Student: The target is the regulatory protein RecX from Clostridium, with this sequence: MEGKITSIQVQSRNKDRVNIFVDEEFALACFAEVVYKQNIKKGDRINLEQLNEILFKEEFSKAKNYALRLVEKGLKPEKAVRDKLFKKEYSKETIDKVIEFLKDYTLIDDKRYAQGYAKEKIKSNGKNKIKYGLLSKGIKKDVIEVVLEDIYDEDKDREIAEKIAIKKFNLISKRETDKYKIKGKLYQFLIGKGYSSECIKFVIEKIFKDNSL

The starting design is a minibinder of 67 residues: QLSDFSPDPVRGARIVFKRLLRKLGESASDLPGFESSFERFAIDFLRNPEASGKERLAFTRRLVEEQ

A model of the two together, with the target as the first chain:
């Protein structure tokens, strides 16, 4: 279908974008920069399909280069990249294609991201906090479960929790002498670090026994 | 010529090239003739945006083997 560009209007809510009208009817929207780069002007005769292809290719190229900068220095969750692209107002079609491109080049990988996140966080946090953190980053539950099955070691987790708890116990004990209040404060601290109630009970009982309480 | 392209797409091509080198077990800092190989990769990458990651990995492998 061929037509004449009858107007190019800046969007009222986004001055970086324009609406292109062909034969007096709305045809498409795109970034104003693309219109400038392609030397698209009022009065030009165009094929709508060719115009859409050109503008999509330009939008895709721009979004792709932006996404490449986002992932240049390290892995990001897919959701983080999608959210950044969405904030830049790229279309859903463009965002999907950029994500597909990044996956094809293994420039994003939610499983590998989750593995690195869990390996680092497990040094100072319990399983529950790691799960919540990964969920908030948009990692799918089944991926989280696989990653934690591979990385989580119950005995090592207890050792880490104990070391953290001893440090906190010593700080609390400087200003509190009531052992029930100390126990409650220590319990709330370890819950906040994401340890299970079972792990916390074991750790607190051991600390109190070792300190003749 | 690589100078015919805007800096932003060239930077993107460099990121992709470094990633593909890593997939091949190479390091950008250790590759003999990196800038020459990058120039050839980038011109091809920017002129043929529809090529797959698999095709580009194969092309990158050839560039490395020529060094």
């Amino acid at each position: 279908m061929e037509g004449k560009i009858t107007s190019i209007q800046v969007q009222s809510r986004n001055k970086d974008r324009v609406n292109i009208f062909v034969d007096e009817e709305f045809a498409l929207a795109c970034f104003a920069e693309v219109v400038y780069k392609q030397n698209i002007k009022k009065g030009d005769r165009i094929n709508l399909e060719q115009l859409n292809e050109i503008l999509f290719k330009e939008e895709f190229s721009k979004a792709k280069n932006y996404a490449l900068r986002l992932v240049e220095k390290g892995l990001k969750p897919e959701k983080a990249v999608r959210d950044k692209l969405f904030k830049k107002e790229y279309s859903k079609e463009t965002i999907d294609k950029v994500i597909e491109f990044l996956k094809d080049y293994t420039l994003i990988d939610d499983k590998r991201y989750a593995q690195g996140y869990a390996k680092e966080k497990i040094k100072s946090n319990g399983k529950n906090k790691i799960k919540y953190g990964l969920l908030s980053k948009g990692i799918k539950k089944d991926v989280i479960e696989v990653v934690l099955e591979d990385i989580y070691d119950e005995d090592k987790d207890r050792e880490i929790a104990e070391k953290i708890a001893i440090k906190k116990f010593n700080l609390i004990s400087k200003r509190e002498t009531d052992k029930y209040k100390i126990k409650g404060k220590l319990y709330q601290f370890l819950i906040g670090k994401g340890y299970s109630s079972e792990c916390i009970k074991f750790v607190i009982e051991k600390i109190f026994k070792d300190n003749s309480l | 010529q690589l100078s015919d392209f805007s800096p932003d797409p060239v930077r993107g091509a460099r990121i992709v090239f470094k990633r593909l080198l890593r997939k091949l077990g190479e390091s950008a800092s250790d590759l003999p003739g990196f800038e020459s190989s990058f120039e050839r990769f980038a011109i091809d990458f920017l002129r043929n945006p529809e090529a797959s990651g698999k095709e580009r990995l194969a092309f990158t492998r050839r560039l490395v083997e020529e060094q």

How does it sit on the target?

Tutor: The structures and binding effects here all come from computation, not measurement. The binder's first helix supplies most of the contacts. Its D8 and R11 form salt bridges with the target's R69 and E72, respectively, while its I15 and V16 rest against the target's L68. Further along, the binder's R19, L20 and K23 meet the target stretch from Y105 to L107. From the second helix, F45 leans on the target's F101. In the third, the backbone of G53 hydrogen-bonds to the target's D104, and R56 to the target's Y105. This design is our first baseline, meaning the best so far, against which each swap is judged.

Student: The first round is E50D in the binder. What does E50 touch, and what happens?

Tutor: E50 lies in a loop and has no lasting contact with the target. The swap is predicted to be harmless, with no gain either. Aspartate keeps the charge on a shorter side chain and likewise stays unengaged, so the baseline keeps E50.

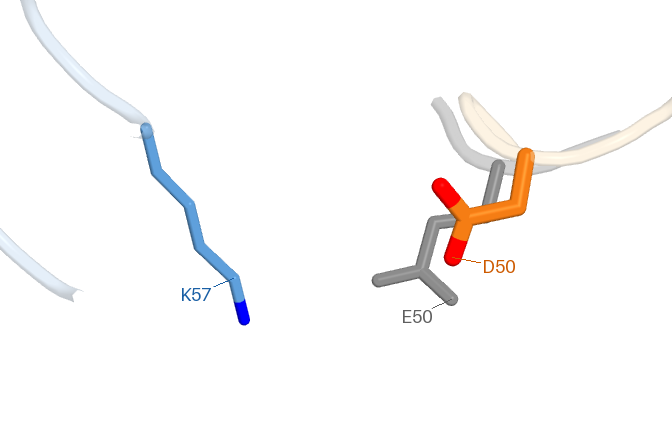
E50D near the target's K57, with the old side chain in gray, the new one in orange and the target's residues in blue. Each close-up shows one of several predicted models, with close polar atoms joined by dashes; some don't hold up in repeat predictions, and the text doesn't count them.

Student: What about V16M, in the first helix?

Tutor: V16 nestles against the target's L68 and Y105. With methionine, the modelled interface deteriorates sharply, and the binder cannot be placed reliably. Both residues are hydrophobic, so the likely trouble is shape: a long, flexible chain replaces a compact, branched one. V16 stays.

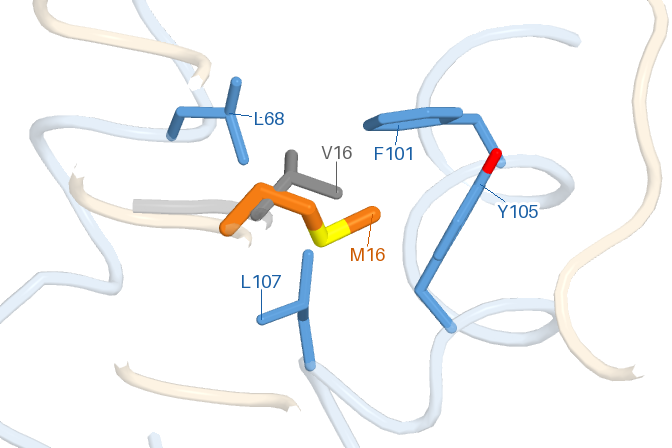
V16M with the target's L68, F101, Y105 and L107.

Student: How does G12W fare, one turn earlier?

Tutor: G12 only grazes the target's N65 and L68. Tryptophan is predicted to be very harmful, leaving no trustworthy binding arrangement, and is dropped. Glycine's lack of a side chain may be what lets this helix lie close to the target.

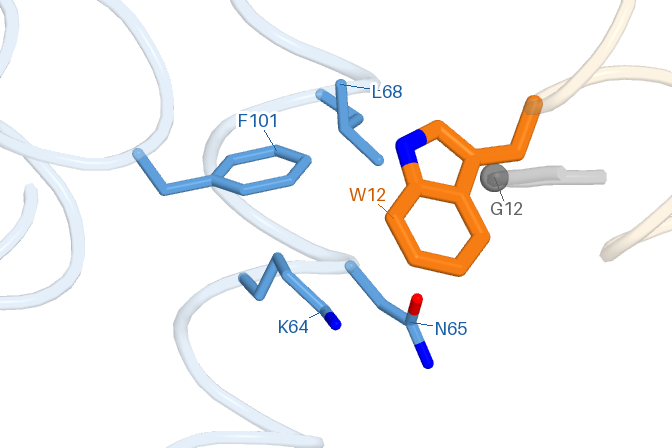
G12W with the target's K64, N65, L68 and F101.

Student: D8W puts tryptophan where the binder has its salt bridge to the target's R69. What follows?

Tutor: The modelled interface deteriorates badly, and the binder's position becomes uncertain. Losing the attraction between aspartate and arginine is a plausible cause, though the ring's bulk could also matter, and this swap cannot separate the two. D8 is retained.

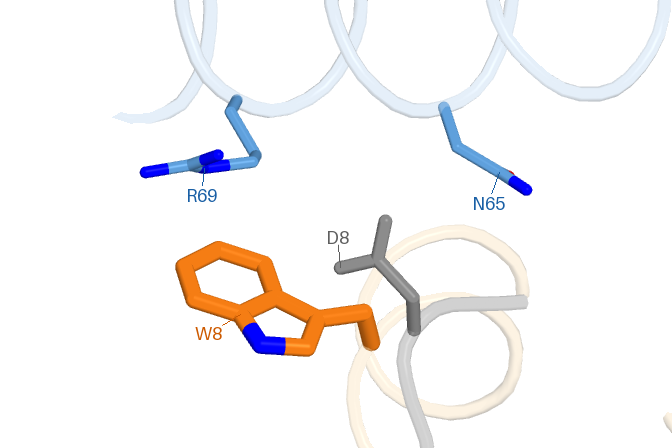
D8W beside the target's N65 and R69.

Student: Next is I15R, also in the first helix.

Tutor: I15 lies against the target's L68 and E72. Arginine here is predicted to be strongly harmful, and no dependable model of the complex emerges. It might seem a natural partner for the target's E72, but the position probably needs a nonpolar surface against that leucine. The baseline keeps I15.

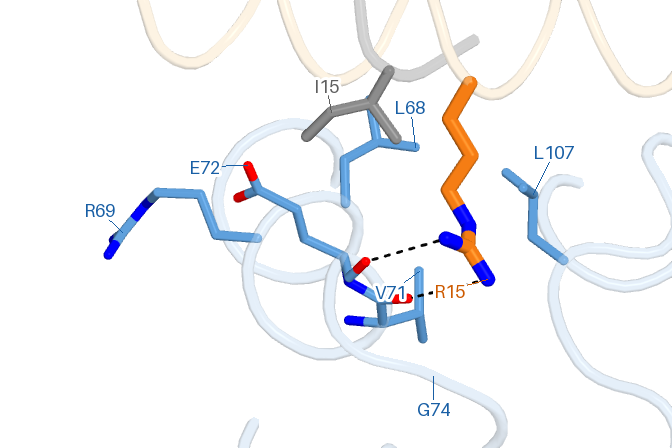
I15R among the target's L68, R69, V71, E72 and L107.

Student: What does S6P do?

Tutor: S6 is in the loop before the binder's first helix, with no stable hold on the target. The modelled interface is essentially unchanged. Proline restricts the backbone, but it makes no persistent contact either, and the swap is not carried forward.

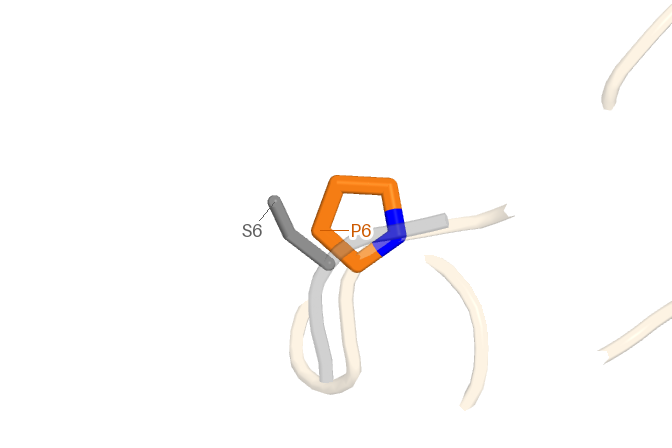
S6P, with no target residue near enough to be drawn.

Student: And P9D, near the start of the first helix?

Tutor: P9 just brushes the target's N65. With aspartate, the modelled interface improves. D9 hydrogen-bonds to the target's S61 and N65, which probably explains the gain: a carboxylate can accept bonds from a hydroxyl and an amide, as proline's ring cannot. The design with D9 becomes the baseline.

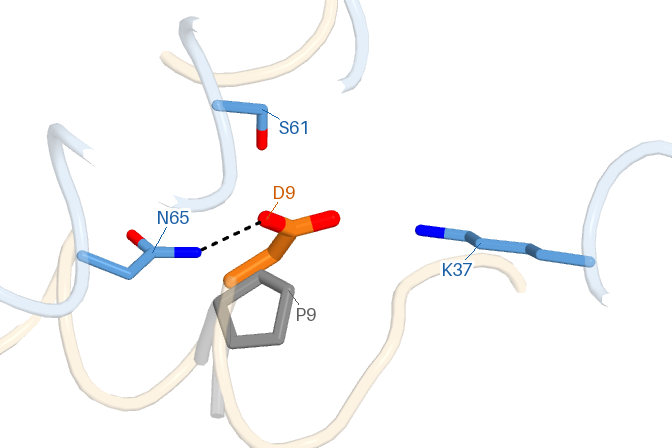
P9D with the target's K37, S61 and N65.

Student: From that baseline, what comes of I15D?

Tutor: Here I15 touches the target's L68, R69 and E72. The modelled interface deteriorates severely, with no clear placement for the binder, so I15 remains. Both a positive and a negative residue fare badly here, which suggests that isoleucine's hydrophobic packing matters more than pairing with either charged neighbor.

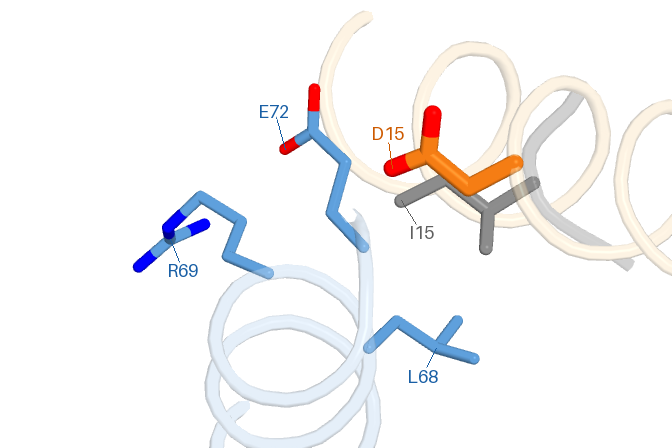
I15D with the target's L68, R69 and E72.

Student: G53E moves us to the binder's third helix. What happens there?

Tutor: G53 uses its backbone to hydrogen-bond to the target's D104. The swap is predicted to be very harmful and is set aside. The complex is too uncertain to show new contacts, but repulsion between the added glutamate and that aspartate is a reasonable guess.

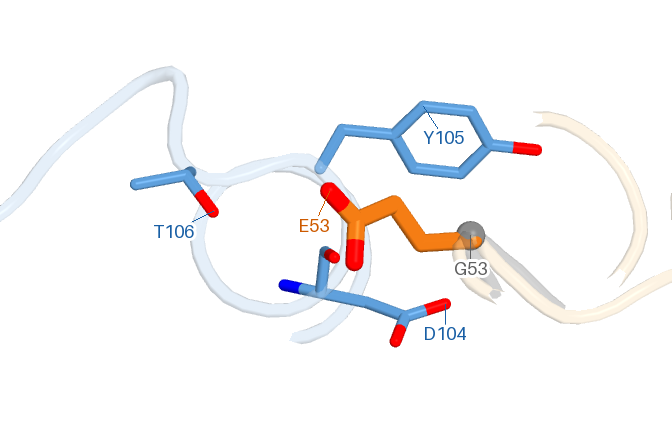
G53E, laid onto the baseline's pose, with the target's D104, Y105 and T106.

Student: How about V16W, at the valine that meets the target's L68 and Y105?

Tutor: The modelled interface deteriorates greatly, and the prediction settles on no convincing arrangement. Methionine and tryptophan are both larger than valine, so the space seems to suit only a small hydrophobic residue. Valine keeps its place.

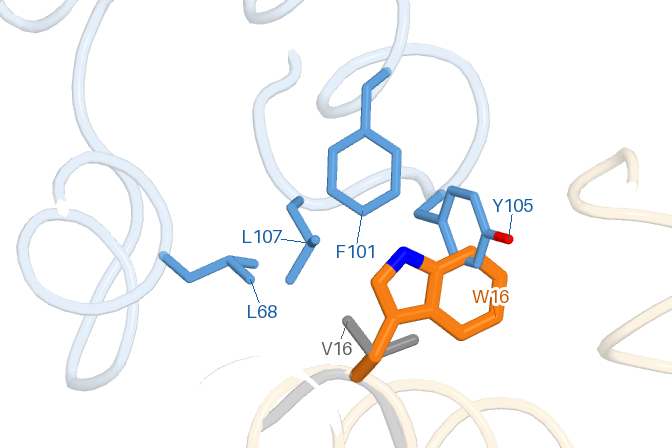
V16W, laid onto the baseline's pose, with the target's L68, F101, Y105 and L107.

Student: Then G12M, where glycine lightly touches the target's N65 and L68?

Tutor: This is predicted to be highly harmful, with the binder's placement again in doubt. Even a flexible side chain fares as tryptophan does, supporting the idea that there is little room here. G12 stays, although small replacements such as alanine are untested.

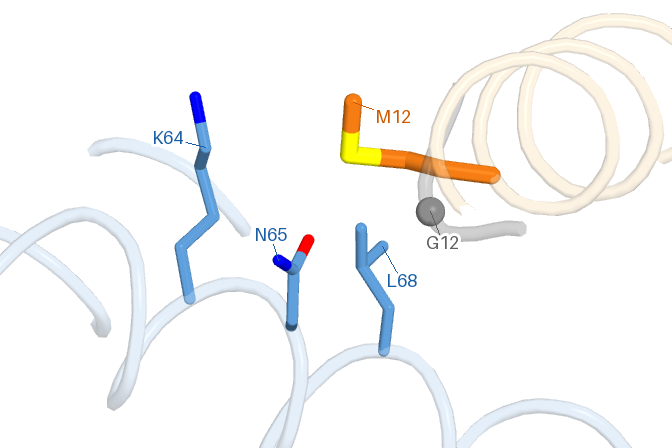
G12M with the target's K64, N65 and L68.

Student: What does G53D do at the backbone contact with the target's D104?

Tutor: The modelled interface deteriorates steeply, and no reliable complex results, so glycine is kept. Both acidic swaps fit the idea of charge repulsion, though these rounds alone cannot exclude crowding or a need for glycine's flexibility.

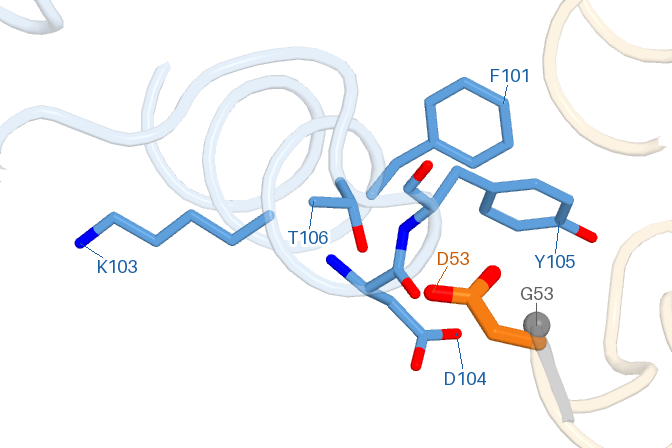
G53D, laid onto the baseline's pose, with the target's F101, K103, D104, Y105 and T106.

Student: F45Y adds a hydroxyl to a ring in the binder's second helix. How does it do?

Tutor: In the baseline, F45 sits against the target's F101 and Y105. The swap is predicted to be helpful, and Y45 joins D9 in the new baseline. Tyrosine keeps the aromatic contact with the target's F101, no longer rests on Y105, and shows no new hydrogen bond to the target. The contacts therefore do not explain the gain.

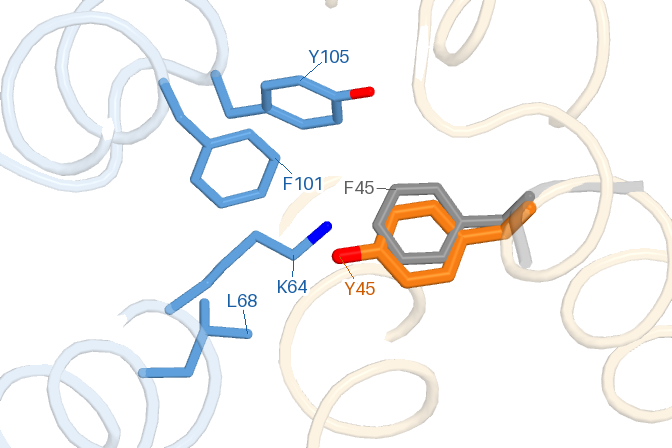
F45Y with the target's K64, L68, F101 and Y105.

Student: Back in the first helix, what about R19H?

Tutor: At this stage R19 hydrogen-bonds to the backbone of the target's V71 and leans on its L107. The modelled interface improves with histidine. H19 still meets L107, and now hydrogen-bonds to the target's backbone at Y105 and T106 and to the T106 side chain. The shorter residue, whose ring can both donate and accept hydrogen bonds, appears better matched to this stretch. H19 is carried forward.

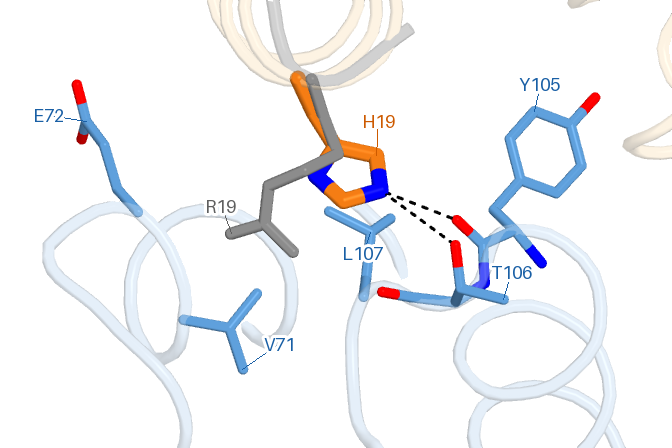
R19H with the target's V71, E72, Y105, T106 and L107.

Student: The next round is G53Y, at the glycine whose backbone bonds to the target's D104. What is the result?

Tutor: Tyrosine is predicted to be harmless, leaving the design about level with the baseline. Y53 lies against the target's D104 and Y105 in place of that bond. Elsewhere, the binder's H19 loses its bond to the target's T106 backbone, Y45 comes off the target's F101, and the backbone of the binder's A51 loses its bond to the target's Y105. Gains and losses may cancel. Since a large ring is tolerated, charge explains the acidic swaps better than size does. The baseline keeps G53.

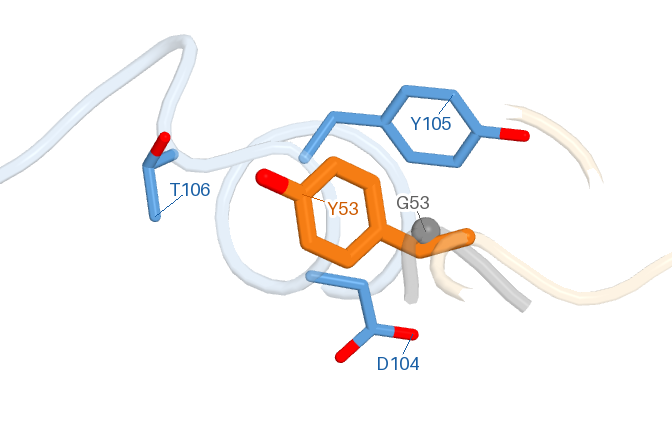
G53Y with the target's D104, Y105 and T106.

Student: R11E reverses a charge in the first helix. What does that do?

Tutor: R11 forms a salt bridge with the target's E72 while pressing against the target's R69, which is also positive. The modelled interface holds about steady. E11 lacks the salt bridge and sits near the negative E72, but the closeness of the two arginines is gone too. With attraction and repulsion both present, R11 may contribute little overall. It stays, as the swap brings no gain.

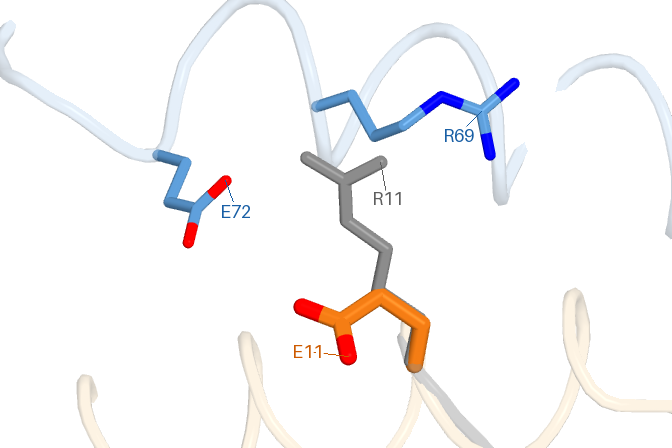
R11E beside the target's R69 and E72.

Student: And S52K, in the loop before the third helix?

Tutor: S52 makes only glancing contact with the target's D104 and Y105. The swap is predicted to be harmless but no help, and is not adopted. K52 rests against the target's D104 without forming a salt bridge, perhaps too loose a contact to matter.

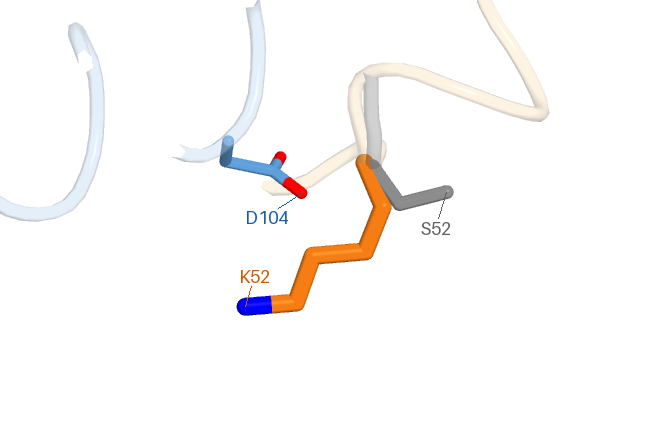
S52K beside the target's D104.

Student: Which design comes out best overall?

Tutor: The one carrying P9D, F45Y and R19H. Its modelled interface improves greatly on the start and is predicted with confidence. Its sequence is: QLSDFSPDDVRGARIVFKHLLRKLGESASDLPGFESSFERFAIDYLRNPEASGKERLAFTRRLVEEQ

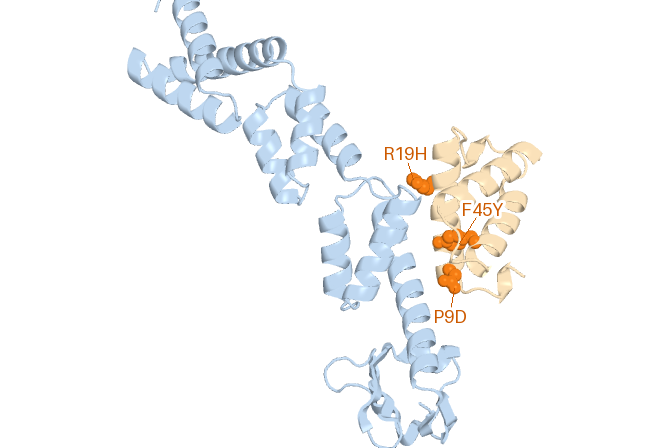
The whole final complex, with the target in pale blue, the binder in pale orange and the side chains that differ from the start as orange spheres.

Student: So what does this target want from a binder?

Tutor: The predictions favor a first helix that fits closely over the target's L68, with glycine at binder position 12 and branched hydrophobic residues, isoleucine and valine, at 15 and 16. Polar contacts flank that patch. On one side, the binder's D8 pairs with the target's R69, and D9 bonds to the target's S61 and N65. On the other, the binder's H19 bonds to the target's Y105 and T106.

Tyrosine is favored over phenylalanine at binder position 45, against the target's F101, for reasons that remain unclear. The binder's K23 and R56 also bond to the target's T106 and Y105, respectively, though no swap tests them.

In the binder, the predictions argue against large side chains at 12 and 16, either charge at 15, tryptophan in place of D8, and acidic residues at 53, beside the target's D104. Binder positions 6, 11, 50 and 52 tolerate the swaps tried, as 53 tolerates tyrosine, but none of these brings a predicted gain.